# Designing a nanobody against a DUF3025 domain-containing protein

The target is a DUF3025 domain-containing protein from Pseudomonadota, possibly a single domain of it. The site combines a helical face with a neighboring loop and strand residues.

Target sequence: MDEWRQHFLNSSPMFEPLRGVGESLEKLERWPTLDELNALLSPSIRTASGAAIRFVPQDGKPRCMEEKYEARIYLSGEVQTRTENWHDLFNALVWLAFPETKTAINALHFSAISQSASAEAGNRGKTQDVLTLFDESGVVVLYADDEQADLLREHRWTELFWERRQAVTERMKFVIFGHSLYEKALKPYVGFTGKGLMLRVGSSLAAFPGEQAQELDQLIASGLAERVNDALCPVPLLGVPGWWPDNETPAFYQNTEYFRAKKPERVRY

Starting nanobody: QLQLVESGGGLVQAGGSMRLSCAASRNIKYLLMGWHRQAPGKQRELVAKIIASITTYADSVKGRFTISRDNTKNTVYLQMNSLKVEDTAVYYCAAYSFLEEEDYWGQGTQVTVSS

Predicted starting complex, target first:
């Protein structure tokens, strides 16, 4: 049983995506009940099968069959949720903040689970692994210019986060999605890394998102679905401008155990 | 490469209705889809967009126009009701792909609303 932390959403800029949906919960002097979580759900939050989402007690058995977990959500809308547990609270908050993305992940999982054994079984397994990784540890990287995205993909961390710091602040947006990352953000540590989904925005239909959470969720859901077979990019989250006090100096980016270089084709000694 | 082909445009009297269609050359299930229009002497403007099931409309058409999609036919529709002379424009179907990182445009279809 985890210890409750009042006002946890104000402890870091990393929690910004959850502040709107979690405002009433973070003021509580004790853990929210499932009824309090369910009171925040809109009836419009539904799986692709049409089932309305609700948070339900976990049955107490070890979670050894993830496919049953996802199928239960898809078919009945029932999200098994432990009480007094940060991991499951953040999963619930992500459902509230990013319902279109969560339902897309669930639908893609269910599609893979329900398919017969075909010649493409290995591809479905890779897709499920990417979905699980993004759902647990995903960070969305929205970018307007290819230059910064290329620096990120090439692990040129000092160039990106320090030399181009103004451009990162003005022309990129980092959005934590993975509920395991939000849990870790309660006590961040050097080594804290997300799995980045890179989405180019600034087009005619995909404008750089403002403060409207629904537009952001829709962009992420569409982008994830199109790029589900792409590898996710590592993102050292404490490097993001404004997210960690020590990154306000360039020396922080010289820690190559955390800000690792991209693996070269060959290394000569 | 994605091809978009609009149809359904033409002449209509003010107060009338018209439905535009946009046929896509491939699956549109995960694409951002929308309609833009360009009146003579004006810049192209967004009319409506649809992402999955969520729709967004320009203020000038809200309540009169409805965007919808049929993923099984790879087609997007724009139902236009209570048409006004100021709705006269070339209407363009548009798509955006996060995978290809490109905008796609149809050739446009003329809509003329007469008084």
């Amino acid at each position: 049983m985890d210890e409750w932390r009042q006002h946890f959403l104000n402890s870091s800029p990393m929690f910004e995506p959850l502040r709107g949906v979690g405002e009433s919960l973070e003021k509580l002097e004790r853990w929210p009940t499932l009824d309090e979580l369910n009171a925040l759900l809109s009836p419009s939050i539904r799986t692709a099968s049409g089932a309305a989402i609700r948070f339900v007690p976990q049955d107490g058995k070890p979670r050894c069959m993830e496919e049953k977990y996802e199928a239960r959500i898809y078919l009945s809308g029932e999200v098994q949720t432990r009480t007094e547990n940060w991991h499951d609270l953040f999963n619930a908050l992500v459902w509230l903040a990013f319902p279109e993305t969560k339902t897309a992940i669930n639908a893609l999982h269910f599609s893979a689970i329900s398919q017969s054994a075909s010649a493409e079984a290995g591809n479905r397994g890779k897709t499920q692994d990417v979905l699980t990784l993004f759902d647990e540890s995903g960070v969305v990287v929205l970018y307007a210019d290819d230059e910064q995205a290329d620096l990120l993909r090439e692990h040129r961390w000092t160039e990106l986060f320090w030399e181009r710091r103004q451009a990162v602040t003005e022309r990129m947006k980092f959005v934590i999605f993975g509920h395991s990352l939000y849990e870790k953000a309660l006590k961040p540590y050097v080594g804290f890394t997300g799995k980045g989904l890179m989405l180019r925005v600034g087009s005619s239909l995909a404008a750089f998102p403002g403060e409207q959470a629904q537009e952001l969720d829709q962009l992420i859901a569409s982008g994830l679905a199109e790029r589900v077979n792409d590898a996710l990019c590592p993102v050292p989250l404490l490097g993001v401008p404004g997210w960690w006090p020590d990154n306000e100096t360039p020396a922080f980016y010289q820690n190559t155990e955390y800000f690792r270089a991209k693996k070269p084709e060959r290394v000569r000694y | 490469q994605l091809q978009l082909v609009e149809s359904g445009g033409g002449l209509v009297q003010a107060g009338g209705s018209m439905r535009l269609s946009c046929a896509a050359s491939r699956n549109i299930k995960y694409l951002l889809m929308g309609w833009h229009r360009q009146a003579p002497g004006k810049q192209r403007e967004l009319v409506a967009k649809i992402i999955a099931s969520i729709t967004t409309y320009a203020d000038s058409v809200k309540g009169r126009f409805t965007i919808s999609r049929d993923n099984t036919k790879n087609t997007v529709y724009l139902q236009m009701n209570s048409l006004k002379v100021e709705d006269t424009a070339v209407y363009y179907c548009a798509a955006y792909s996060f995978l290809e990182e490109e905008d796609y445009w149809g050739q446009g279809t003329q809509v003329t609303v007469s008084s």

All structures and binding effects here are predictions, and none are measured. Numbering runs sequentially along each chain rather than following an antibody scheme.

Initially, binder F98 in CDR3 sits among target L199, A206, L219, S222 and G223. Binder L32, H36, K49 and Y96 surround target L205, while CDR2 meets the helix around target Q218. Each trial mutates the working design, meaning the best nanobody so far.

## Trial 1: L to F at position 32, I to Y at 54, Y to D at 96, F to Q at 98

Together these mutations are predicted to destabilize the complex greatly and are dropped. No reliable binding arrangement emerges. Polar replacements for binder Y96 and F98 probably sacrifice nonpolar contact around target L205 and A206, although no mutation is isolated.

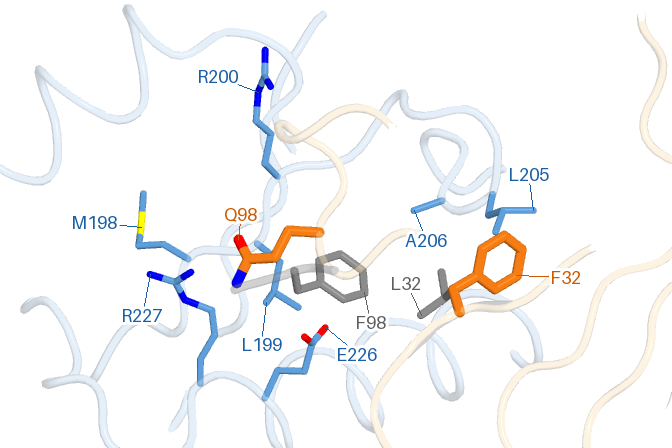
F to Q at position 98 and L to F at 32 are overlaid on the earlier pose near target L199, L205 and A206, with old side chains gray, new ones orange and target residues blue. Only one of the repeated predictions is pictured each time, with dashes for its possible hydrogen bonds; only those that persist from model to model count as bonds in the text.

## Trial 2: F to M at position 98

This variant is expected to be a much weaker binder, so F98 stays. Methionine still reaches target L219, S222 and G223 but loses L199 and A206, and binder Y30 and S97 lose hydrogen bonds. A flexible chain apparently cannot fill this pocket as the flat ring does.

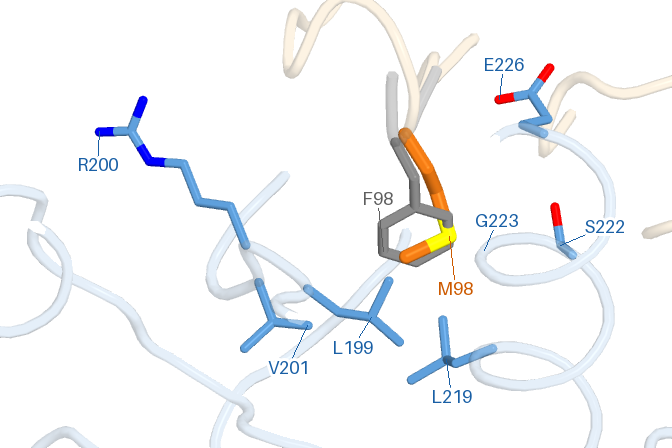
F to M at position 98 is shown among target L199, L219, S222 and G223.

## Trial 3: I to S at position 51, F to M at 98, E to N at 101, D to H at 103

A large destabilization is predicted, and the working design stands. The variant cannot be placed with confidence. It repeats the unfavorable methionine and removes the charge that pairs binder E101 with target R227, either of which could contribute.

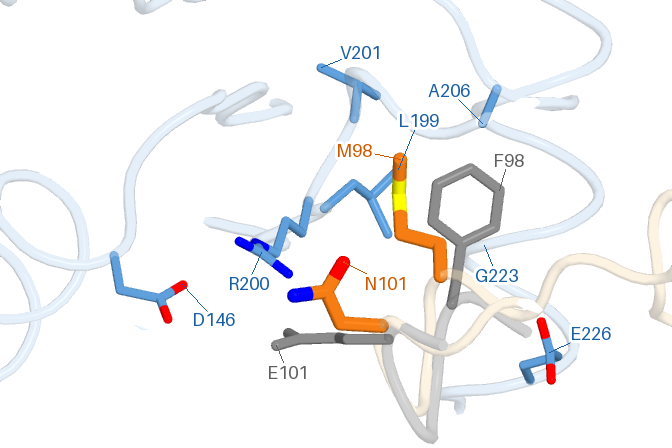
F to M at position 98 and E to N at 101 are overlaid near target D146, L199 and R200.

## Trial 4: G to R at position 34

Arginine is predicted to destabilize the complex severely and is rejected. Binder G34 only grazes target L205, and the variant has no dependable placement. There is probably little room for a long, charged side chain beside that leucine.

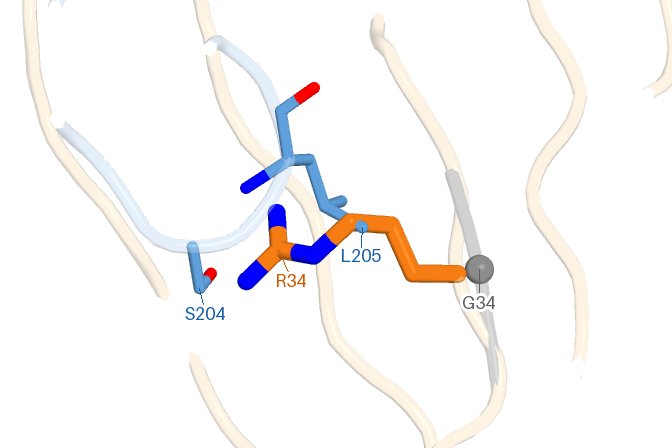
G to R at position 34 is overlaid beside target S204 and L205.

## Trial 5: F to D at position 98

The result is expected to be a far weaker binder and is discarded. Its geometry is uncertain, but aspartate would put a charge in a largely nonpolar pocket, where shedding water is costly.

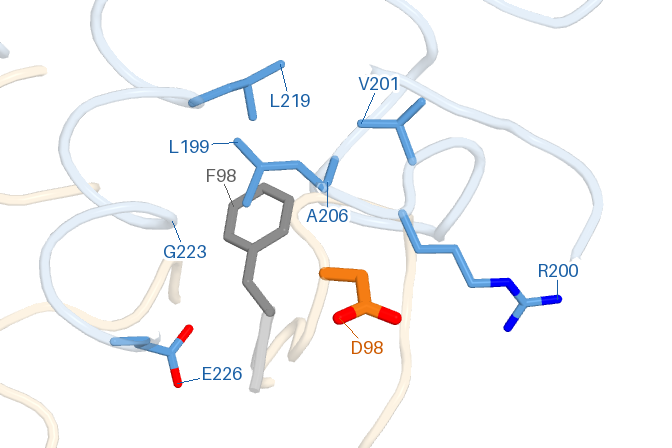
F to D at position 98 is overlaid among target L199, A206 and L219.

## Trial 6: D to L at position 103

This mutation is predicted to stabilize the complex and joins the working design. The CDR3 residue trades a hydrogen bond to target S204 for contact with target L205, while binder K49 loses its bond to that leucine's backbone. Burying nonpolar surface plausibly outweighs polar bonds that water can replace.

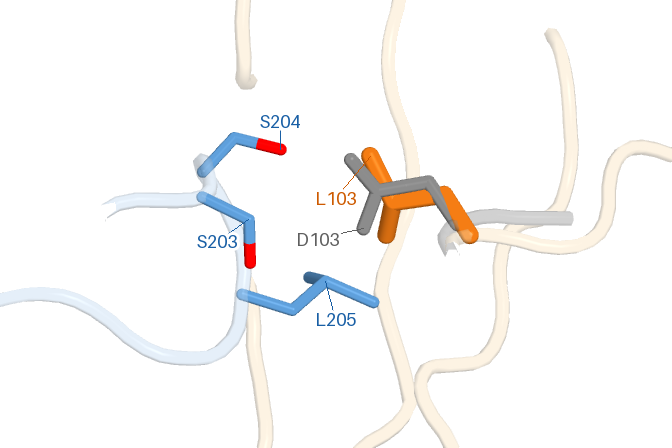
D to L at position 103 appears beside target S203, S204 and L205.

## Trial 7: Y to N at position 30, S to T at 53, I to V at 54, L to K at 99

The variant is expected to be a stronger binder, and all four mutations carry forward. In CDR2, T53 hydrogen-bonds to target Q218, where serine had no lasting contact, and V54 adds target E215 to its neighbors. Binder N30 gives up a backbone bond to target S222 but gains contact with target E226.

Binder K99 stays against that glutamate, where a positive charge may help, although its backbone bond to target R227 is absent in this structure. The credit cannot be divided among the four.

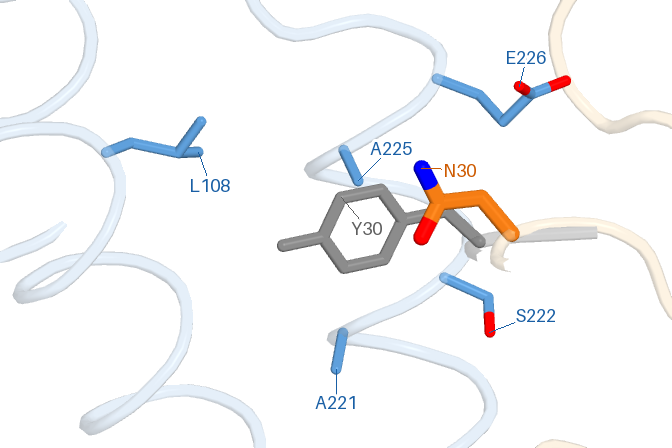
Y to N at position 30 is shown near target S222, A225 and E226.

## Trial 8: N to D at position 30, I to F at 51, S to A at 97, F to M at 98

This set is predicted to be strongly destabilizing and is dropped. Without a trustworthy structure, the causes are inferred: M98 returns, binder A97 lacks the hydroxyl for bonding to target E226, and binder D30 may repel that same glutamate.

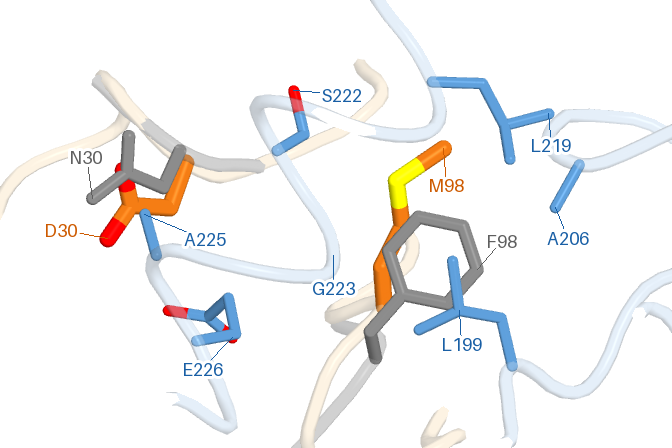
F to M at position 98 and N to D at 30 are overlaid near target L219, A225 and E226.

## Trial 9: I to Y at position 51

Tyrosine is expected to give a much weaker binder, so isoleucine remains. Binder I51 rests against target Q218. The variant finds no convincing fit, perhaps because a bulky ring crowds the helix.

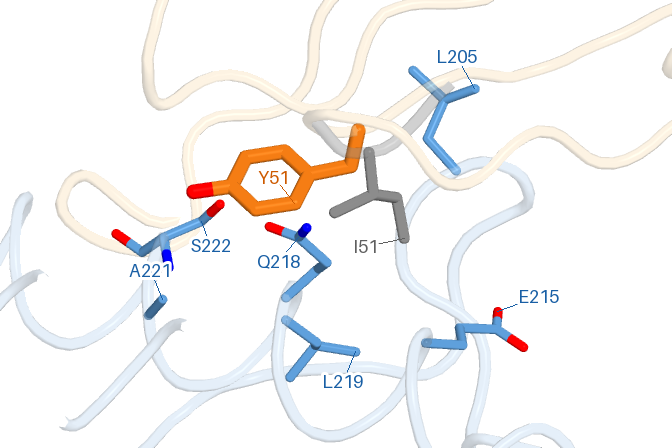
I to Y at position 51 is overlaid near target E215, Q218 and L219.

## Trial 10: G to E at position 34, A to I at 52, T to N at 56, S to G at 97

The complex is predicted to be far less stable, and none of these mutations is kept. The new contacts are uncertain. Larger residues at binder positions 34 and 52 may crowd target L205 and Q218, while binder G97 likely forfeits the bond to target E226.

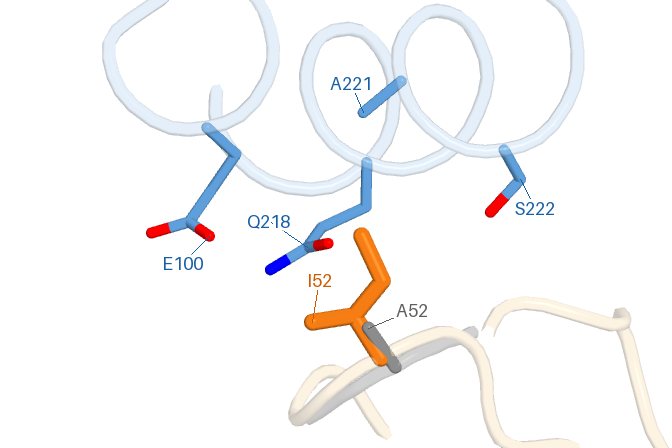
A to I at position 52 is overlaid near target Q218, A221 and S222.

## Trial 11: A to G at position 52

Glycine is predicted to stabilize the complex and enters the working design. Alanine presses against target Q218, whereas glycine hardly reaches it, so the contacts do not explain the gain. Added backbone freedom might let CDR2 settle more comfortably.

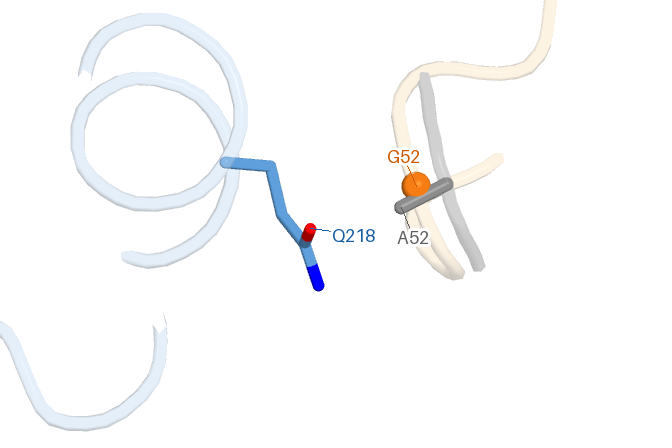
A to G at position 52 appears beside target Q218.

## Trial 12: K to E at position 29, N to Y at 30, I to V at 51, V to A at 54

This variant is expected to be a weaker binder and is set aside. Binder A54 loses target E215 and Q218, while Y30 regains its backbone bond to target S222 but loses target E226. Binder V51 retains target Q218, and position 29 stays off the interface. Thinner coverage of the helix may explain the decline.

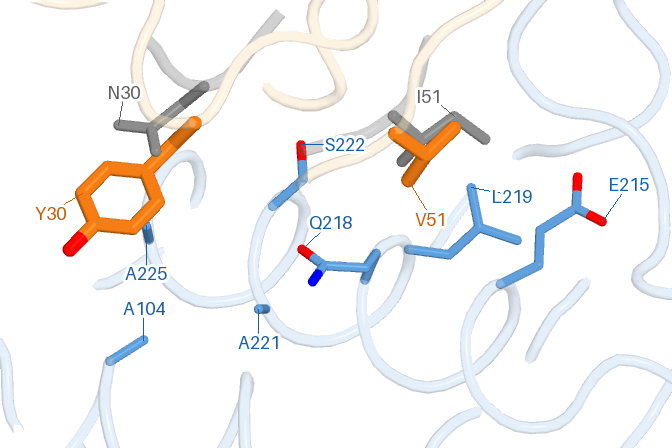
N to Y at position 30 and I to V at 51 are shown near target Q218, S222 and A225.

## Trial 13: Y to E at position 96

Glutamate is predicted to destabilize the complex greatly, so Y96 stays. The tyrosine hydrogen-bonds to the backbone of target R200 and covers target L205 and A206. No clear arrangement emerges for glutamate, which probably serves neither role.

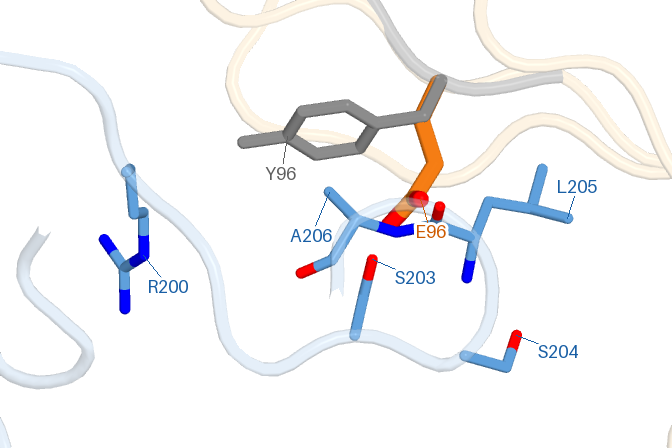
Y to E at position 96 is overlaid near target R200, L205 and A206.

## Trial 14: I to V at position 51, F to Y at 98, E to K at 102, L to D at 103

A much weaker binder is expected, leaving the working design unchanged. Binder D103 loses target L205, undoing an earlier gain. Binder Y98 keeps most of the ring's contacts, though its hydroxyl may be costly to bury. Binder V51 still meets target Q218, and position 102 has no steady contact before or after.

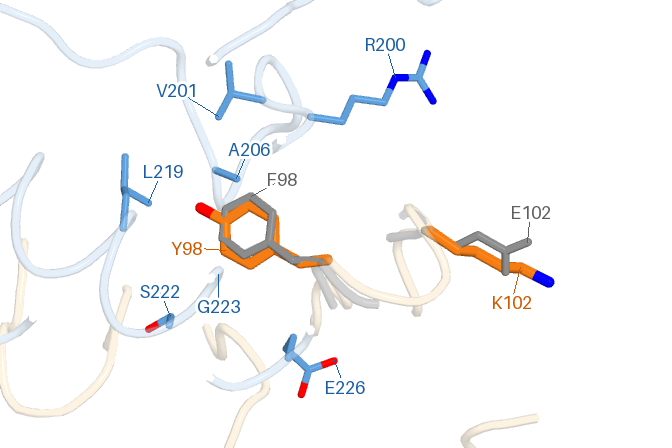
F to Y at position 98 and E to K at 102 are shown with target A206, L219 and E226.

## Trial 15: N to Y at position 30, I to V at 51, F to Y at 98, L to E at 103

These mutations are predicted to destabilize the complex sharply and are rejected. Binder E103 exchanges contact with target L205 for a hydrogen bond to target S203. Binder Y98 loses target L219, which binder V51 and L32 now reach, and binder Y30 shifts from target E226 to S222. Lost nonpolar contact at positions 98 and 103 is a plausible cause, though neither is isolated here.

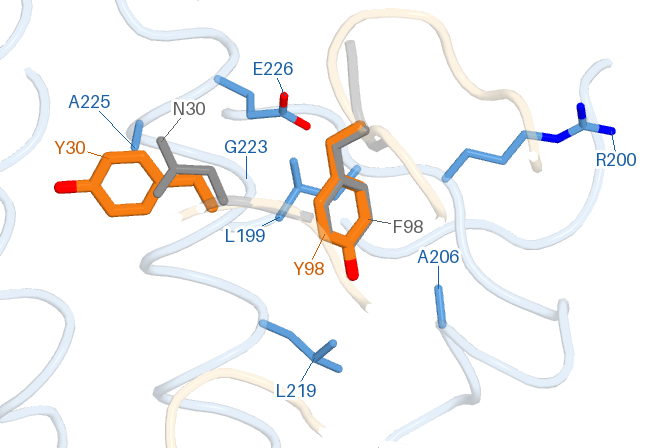
F to Y at position 98 and N to Y at 30 appear near target L199, L219 and A225.

## The final design

The best design comes from trial 11 and is expected to be a much stronger binder than the start, with a confidently modelled interface. Its new residues are N30, G52, T53, V54, K99 and L103.

Final nanobody: QLQLVESGGGLVQAGGSMRLSCAASRNIKNLLMGWHRQAPGKQRELVAKIIGTVTTYADSVKGRFTISRDNTKNTVYLQMNSLKVEDTAVYYCAAYSFKEEELYWGQGTQVTVSS

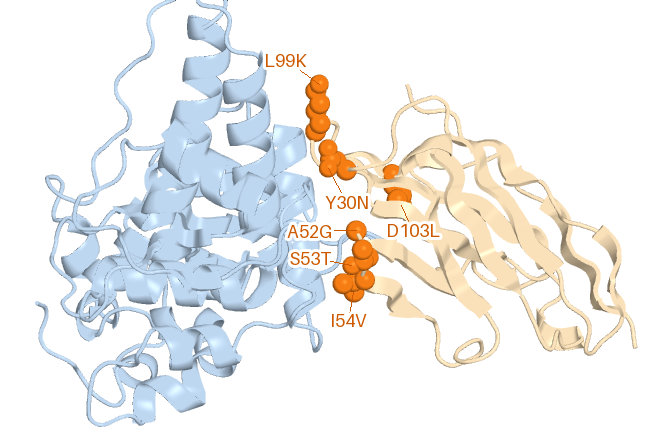
The whole final complex shows the target in pale blue, the binder in pale orange and side chains that differ from the start as orange spheres.

## What this target wants from a binder

The predictions favor a nonpolar core built from CDR3: phenylalanine at position 98 between target L199, A206 and L219, with tyrosine at 96 and leucine at 103 against target L205. Polar contacts border it, with binder S97 bonding to target E226 and binder E101 to target Y143 and R227, though neither is tested alone.

Along the helix, the predictions favor isoleucine at binder position 51, glycine at 52, and N30, T53, V54 and K99 as a group. They disfavor acidic residues at binder positions 96, 98 and 103, arginine at 34 and tyrosine at 51. At position 98, even nonpolar methionine is predicted to be a poor substitute, so shape appears to matter alongside hydrophobicity.